The target is a helix-turn-helix transcriptional regulator from Atopobiaceae.

Target sequence: MDIGRAIREIATSKNITQADISRTTGLPDAHINQLWKSKIYDPRASILFKVSSALQVTPSDIFNLALEYEHPKDKAD

Starting minibinder sequence: SREEIRKRRERLAVRFLDALLDYVEEQRAAHGDSASVKALRAAVVMVILDLAKNLSKKNFEKAMKRVEQ

Predicted complex (target, then binder):
């Protein structure tokens, strides 16, 4: 499940940058960049709560968006 | 198949909730039943409710029981 894509898409829609998230959460820039590149498959819950707060969404919002990527229904159809 | 999709969605929801529940339990072990832990538990309850449509009754009840411990 692509949690990183969900985070990236929410942040982009709200015009929130990686630097903004790093500043708000206190997480290292490198860690935020790894999330952005979908390099972290199972981010820790502490990170999920911090990032969701920085994006002004809930962990559920992140999960539900990532879950949509698991649907077989695509535009290509 | 739709049944395979439904089973995968439940498996993903359970895995996500298990990670959140593990974290609540870790925070309570480290900090007791502090105000911050109570707030965290309440937040996880809301996640369980929001994800309920992806859960069997059994897994929903298990998650709710676990968060209330």
């Amino acid at each position: 499940m692509d949690i990183g894509r969900a985070i990236r898409e929410i942040a982009t829609s709200k015009n929130i940058t990686q630097a903004d998230i790093s500043r708000t959460t206190g997480l290292p820039d490198a860690h935020i960049n790894q999330l952005w590149k979908s390099k972290i498959y199972d981010p820790r819950a502490s990170i999920l709560f911090k990032v969701s707060s920085a994006l002004q969404v809930t962990p559920s919002d992140i999960f539900n968006l990532a879950l949509e990527y698991e649907h077989p229904k695509d535009k290509a159809d | 198949s739709r049944e395979e999709i439904r089973k995968r969605r439940e498996r993903l929801a359970v895995r996500f909730l298990d990670a959140l529940l593990d974290y609540v339990e870790e925070q309570r072990a480290a900090h007791g039943d502090s105000a911050s832990v109570k707030a965290l538990r309440a937040a996880v309850v809301m996640v369980i409710l929001d994800l309920a449509k992806n859960l069997s009754k059994k897994n929903f009840e298990k998650a709710m029981k676990r968060v209330e411990q």

All structures and all changes in binding described here come from computation, and none has been checked by experiment.

Round 1 introduces I5->L/A19->F/A43->E/L51->Y into the binder. Predicted affinity is much lower, and the variant cannot be placed on the target with confidence. In the starting design, I5 on the first helix touches target P72, and A19 on the same helix grazes target A45. On the second helix, A43 lies at the edge of target F49, and L51 rests against target S60 and F63. The larger rings at 19 and 51 may crowd the interface, and glutamate at 43 would put a charge beside an aromatic surface, but the four effects cannot be separated. The starting design remains the parent sequence.

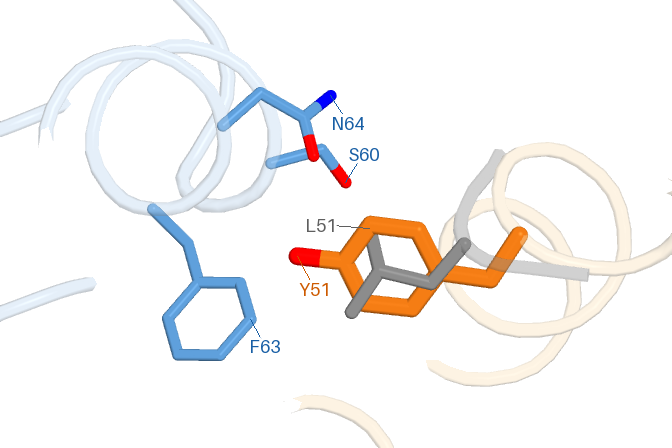
L51->Y near target S60, F63 and N64, with the old side chain in gray, the new one in orange and target residues in blue. Throughout, dashed lines are the polar contacts of just the one model drawn; some don't hold up in repeat predictions, and the text doesn't count them.

Round 2 tests L20->F, and predicted affinity is higher. The leucine, on the binder's first helix, contacts target A45 and F49. Phenylalanine keeps both and also reaches target L48 and P59, while binder A43 settles against target F49. These target residues form a nonpolar patch, which the broad aromatic ring probably fills more completely than leucine does. L20->F joins the parent sequence.

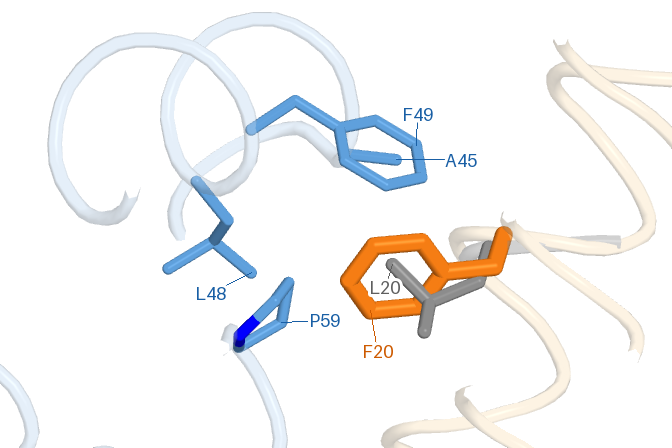
L20->F with target A45, L48, F49 and P59.

In round 3, R9->F gives a much lower predicted affinity. R9, on the binder's first helix, lies against target L67, and no reliable complex is modelled once it is replaced. Although a phenyl ring could in principle pair with leucine, arginine offers a long, flexible chain with a charged tip, which may be better suited to a site close to the acidic target E68. The parent sequence keeps R9.

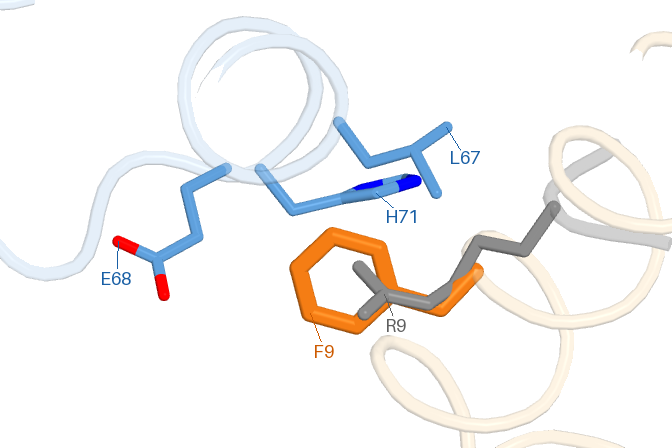
R9->F with target L67, E68 and H71.

The mutation in round 4 is E26->F. Predicted affinity falls sharply, and the binding mode becomes uncertain. E26 is on the binder's first helix and has no stable contact with the target, so the contacts do not explain the loss. Removing a negative charge in the vicinity of target R44, or exposing a hydrophobic ring to solvent, could contribute. The mutation is discarded.

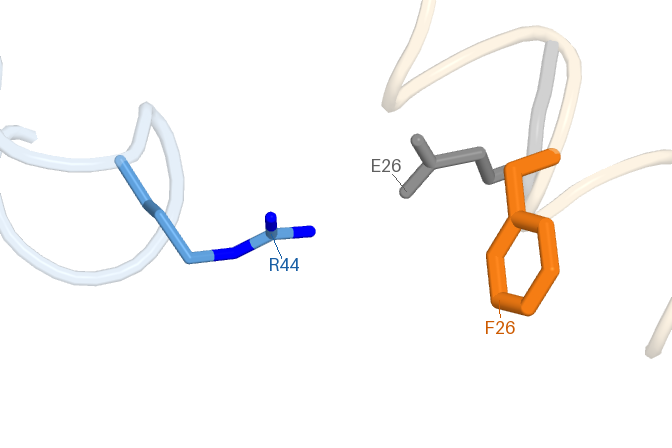
E26->F near target R44, with the variant superimposed on the parent's pose.

Round 5 makes the mutation F16->L, for which predicted affinity is far lower. In the parent sequence, F16 projects from the first helix into a hydrophobic group of target residues that includes L48, P59 and F63. The leucine variant has no dependable docked arrangement. Leucine is also nonpolar, so hydrophobicity alone appears insufficient here, and the size and flat shape of the ring probably matter. F16 stays.

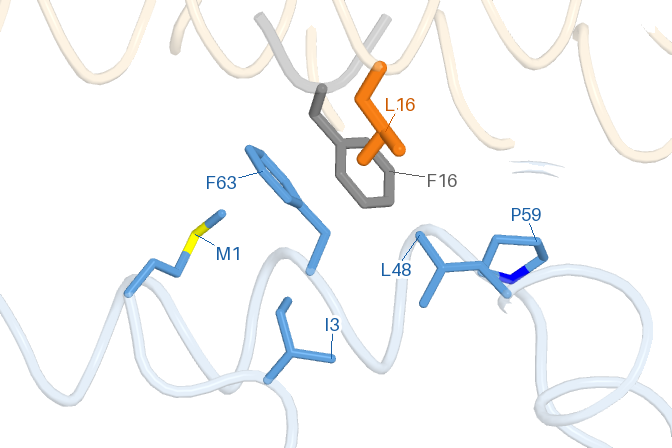
F16->L with target M1, I3, L48, P59 and F63.

Round 6 combines R9->Q/L12->H/Y23->R/N54->Y. The result is a large drop in predicted affinity, with no well-defined complex. Before the change, binder R9 touches target L67, L12 meets target M1, F63 and E70, and Y23 covers target A45, S46 and F49. N54, on the second helix, only brushes target F63, N64 and L67. Histidine at 12 and arginine at 23 bring polar or charged groups to largely nonpolar surfaces, which is a plausible cost, although this round cannot single out any mutation. None is carried forward.

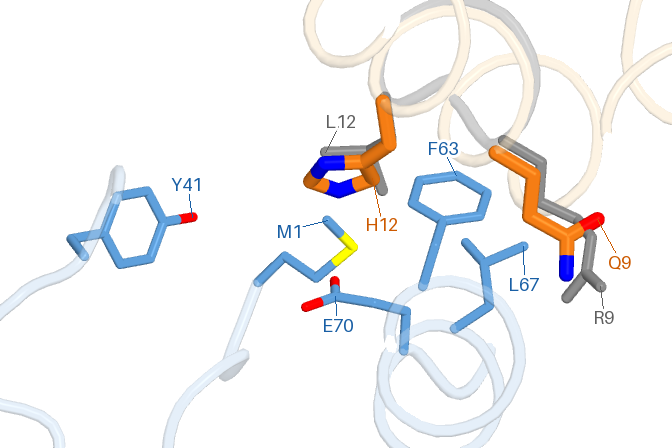
L12->H and R9->Q with target M1, Y41, F63, L67 and E70, with the variant superimposed on the parent's pose.

With I5->Q in round 7, predicted affinity is essentially unchanged. I5, near the start of the binder's first helix, no longer holds a steady target contact in the current parent sequence. Glutamine touches target H71, while binder L12 loses its contact with target E70. The position seems peripheral enough to accept either a nonpolar or a polar side chain. The parent sequence is left as it is.

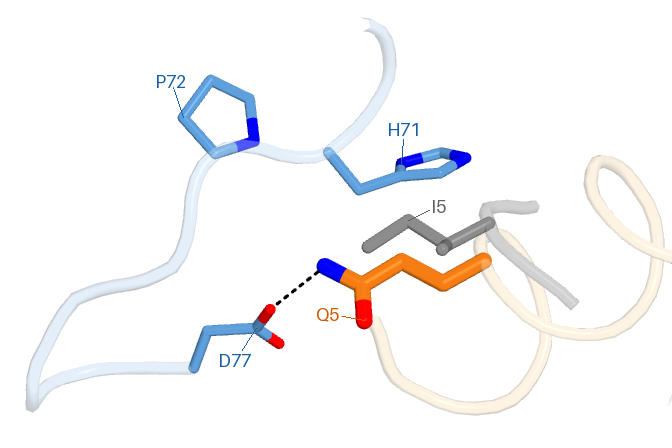
I5->Q with target H71, P72 and D77.

Round 8 tests V47->T on the binder's second helix, and predicted affinity is much lower. Valine sits against target P59, whereas threonine loses that contact and only skims target S60. The two side chains are almost the same size and shape, but threonine has a hydroxyl in place of a methyl group. The loss therefore suggests that the surface of target P59 needs a nonpolar partner. V47 is retained.

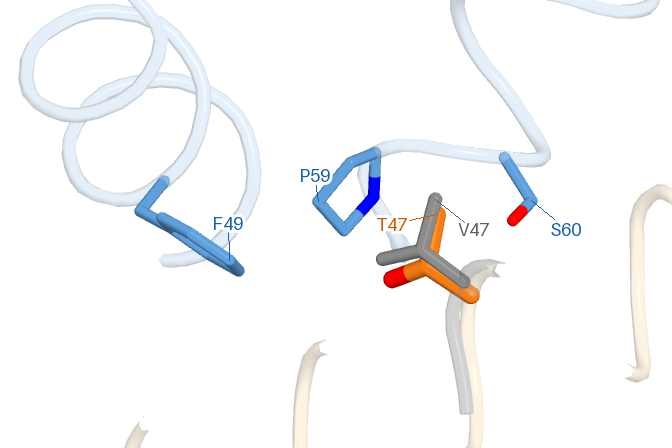
V47->T with target F49, P59 and S60.

Round 9 introduces L12->Y/Y23->L/M46->Q/V47->I, and the variant has a higher predicted affinity. Tyrosine at binder position 12 preserves the leucine's contacts with target M1, F63 and E70 and adds a hydrogen bond to E70. Leucine at 23 still meets target A45 and F49 but gives up S46. On the second helix, neither methionine nor glutamine at 46 engages the target consistently. Isoleucine at 47 keeps target P59 and extends to F49, while binder V44 loses its contact with F49. The new hydrogen bond and the longer nonpolar side chain at 47 are both reasonable sources of the gain, but neither is tested alone. All four mutations enter the parent sequence.

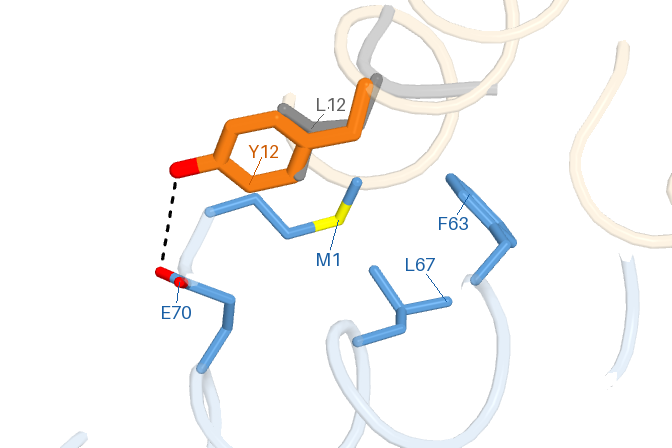
L12->Y with target M1, F63, L67 and E70.

In round 10, E68->N leaves predicted affinity about the same. This position is on the binder's third helix, where neither glutamate nor asparagine makes a lasting contact with the target. Exchanging one polar residue for another away from the interface evidently matters little, even though a charge is removed. The mutation is not adopted.

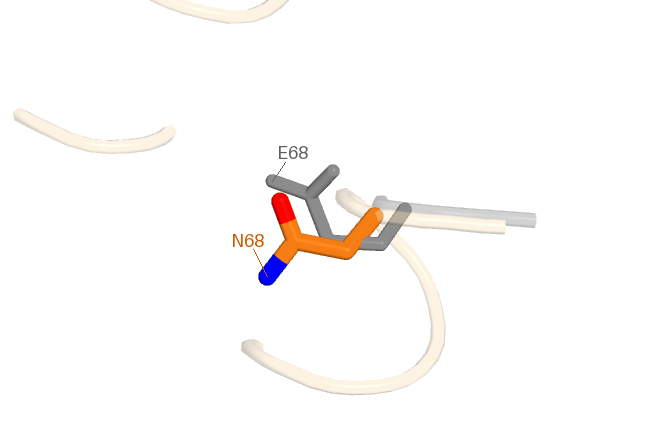
E68->N on the binder, with no target residue close enough to be drawn.

Round 11 applies Y12->A/F16->Y/L40->G/L51->F. Predicted affinity is far lower, and the model no longer settles on a trustworthy complex. Alanine at 12 removes the ring that contacts target M1, F63 and E70, along with the hydrogen bond to E70. Tyrosine at 16 adds a hydroxyl to a ring surrounded by target I3, L48, P59 and F63. Glycine at 40 removes the side chain that meets target F49 and may also loosen the binder's second helix, while phenylalanine at 51 adds bulk beside target S60 and F63. Any of these could be responsible, and the parent sequence is unchanged.

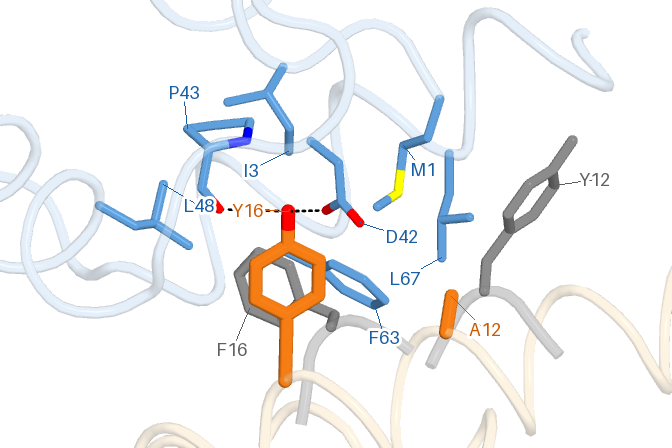
F16->Y and Y12->A with target M1, I3, D42, P43, L48, F63 and L67.

Round 12 tests A63->L on the binder's third helix. Predicted affinity is higher. Neither alanine nor leucine has a steady target contact here, yet the modelled interface shifts elsewhere. Binder R9 gains a salt bridge with target E68, and binder Y12 leaves target E70, touches L67 and forms a hydrogen bond with D74. The larger side chain may alter how the binder's helices fit together and so adjust the first helix, but this indirect route is only an inference. A63->L is added to the parent sequence.

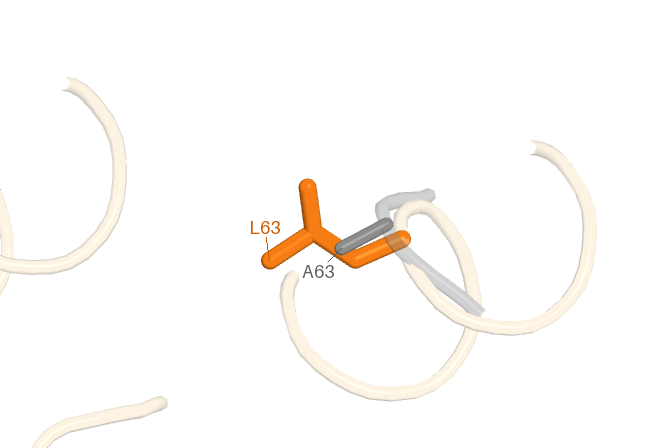
A63->L on the binder, with no target residue near enough to be shown.

For R9->Q in round 13, predicted affinity drops steeply, and the variant's position on the target is unresolved. Binder R9 now both rests against target L67 and forms the salt bridge with target E68. Glutamine is shorter and neutral, so it cannot supply that charge pairing. Together with the phenylalanine result in round 3, this suggests a need for a long, positively charged side chain, and R9 is kept.

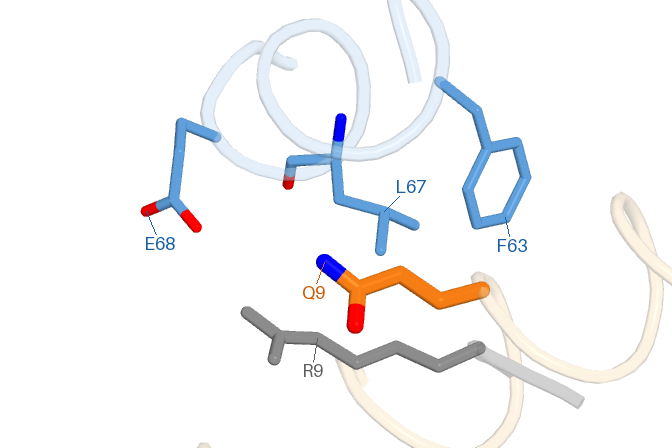
R9->Q with target F63, L67 and E68, with the variant laid over the parent's pose.

Round 14 makes the mutation F16->Q, which gives a much lower predicted affinity and no convincing bound structure. The binder's phenylalanine contacts target I3, L48, P59 and F63. Glutamine would cover less of this surface and place a polar amide among nonpolar groups. Since leucine also lowers predicted affinity here, the loss of the ring is the likely common cause. The parent sequence retains F16.

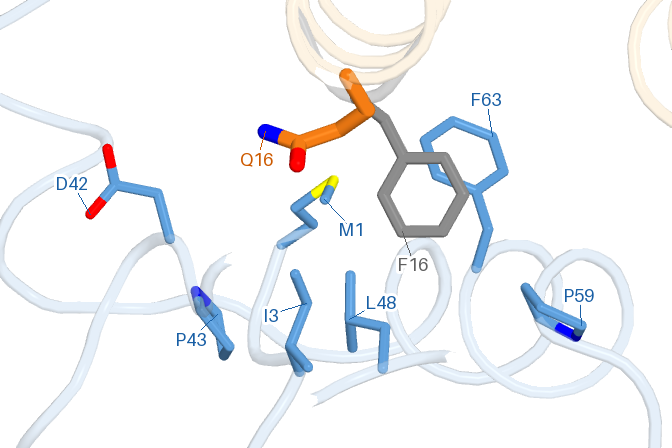
F16->Q with target M1, I3, L48, P59 and F63 among the residues drawn, with the variant laid over the parent's pose.

In round 15, the mutation is Y12->K, and predicted affinity is greatly reduced. Binder Y12 contacts target M1, F63, L67 and D74 and hydrogen bonds to D74, whereas the lysine variant cannot be docked reliably. Lysine could in principle pair with the aspartate, but its slender, charged side chain is probably a poor cover for the nonpolar residues. Leucine served here in earlier parent sequences, which also points to hydrophobic bulk as the main requirement. Y12 stays.

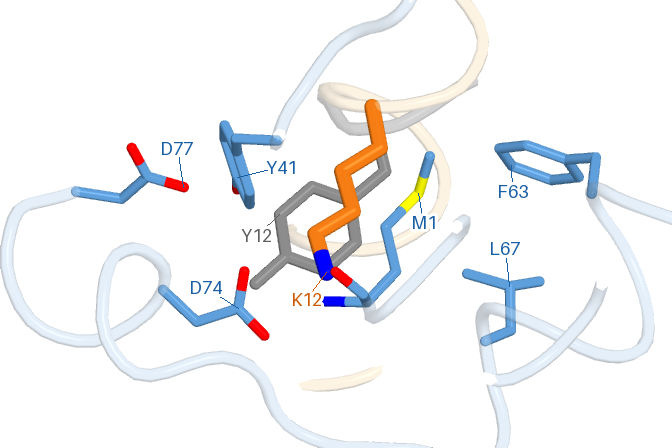
Y12->K with target M1, Y41, F63, L67, D74 and D77, with the variant placed on the parent's pose.

Round 16 tests L40->A. Predicted affinity is much lower, and the modelled complex is again uncertain. L40, on the binder's second helix, lies against target F49, which a methyl group is probably too short to reach. Alanine favors helices, so lost nonpolar packing is a likelier explanation than a disturbed backbone. The glycine in round 11 removed the same side chain. L40 is retained.

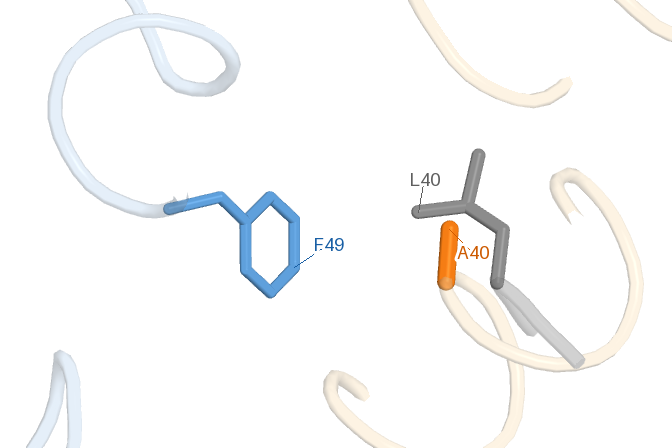
L40->A with target F49, with the variant placed on the parent's pose.

Round 17 tests F20->L, restoring the starting residue, and predicted affinity is far lower. Leucine still touches target A45 and F49 but no longer reaches L48 or P59. Other contacts disappear too: the salt bridge from binder R9 to target E68, a hydrogen bond from binder R15 to target Y41, and the contact of binder F16 with target I3. This agrees with round 2 and suggests that the ring at 20 helps seat the whole first helix. F20 is kept.

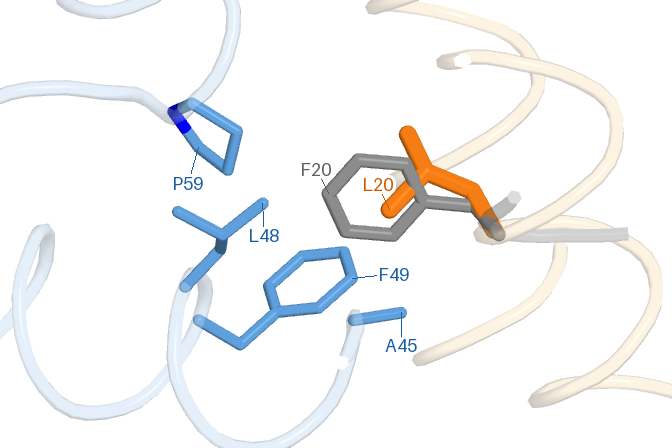
F20->L with target A45, L48, F49 and P59.

The best design overall is the parent sequence from round 12, which carries L12->Y/L20->F/Y23->L/M46->Q/V47->I/A63->L. Its predicted affinity is much higher than that of the starting design, and its interface is modelled with confidence.

Final sequence: SREEIRKRRERYAVRFLDAFLDLVEEQRAAHGDSASVKALRAAVVQIILDLAKNLSKKNFEKLMKRVEQ

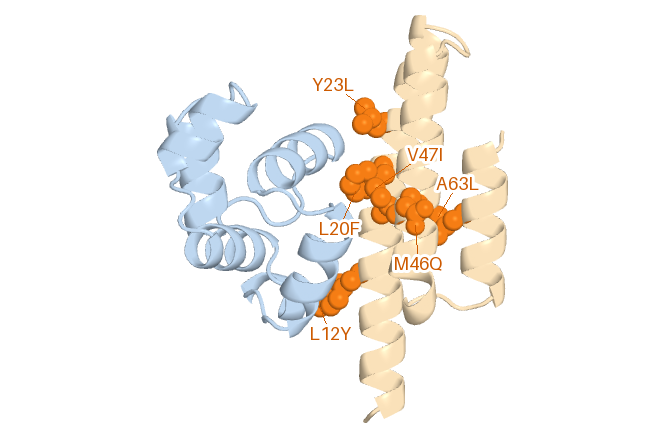
The whole final complex, with the target in pale blue, the binder in pale orange and the side chains that differ from the start as orange spheres.

The predictions favor a binder that covers the target's nonpolar surface, formed by I3, A45, L48, F49, P59 and F63, with two helices. On the first helix, they favor phenylalanine at both 16 and 20, and a bulky, largely hydrophobic residue at 12, where tyrosine can also hydrogen bond to an acidic target residue. On the second, they favor leucine at 40 against target F49 and a branched nonpolar residue at 47 against target P59. Binder A13, L23, A43 and L51 complete the nonpolar face, although their individual contributions are not isolated. Around it, arginine is favored at binder position 9, beside target L67 and E68. The final model also pairs binder R15 with target Y41 and D77, and binder D50 with target S60, though neither binder residue is varied.

The predictions disfavor giving up the rings at binder positions 16 and 20, shortening L40, placing a hydroxyl at 47 or lysine at 12, and replacing R9 with a neutral residue. Positions without target contacts also call for care: glutamine at 5 and asparagine at 68 make little difference, but predicted affinity is higher with leucine at 63 and much lower with phenylalanine at 26.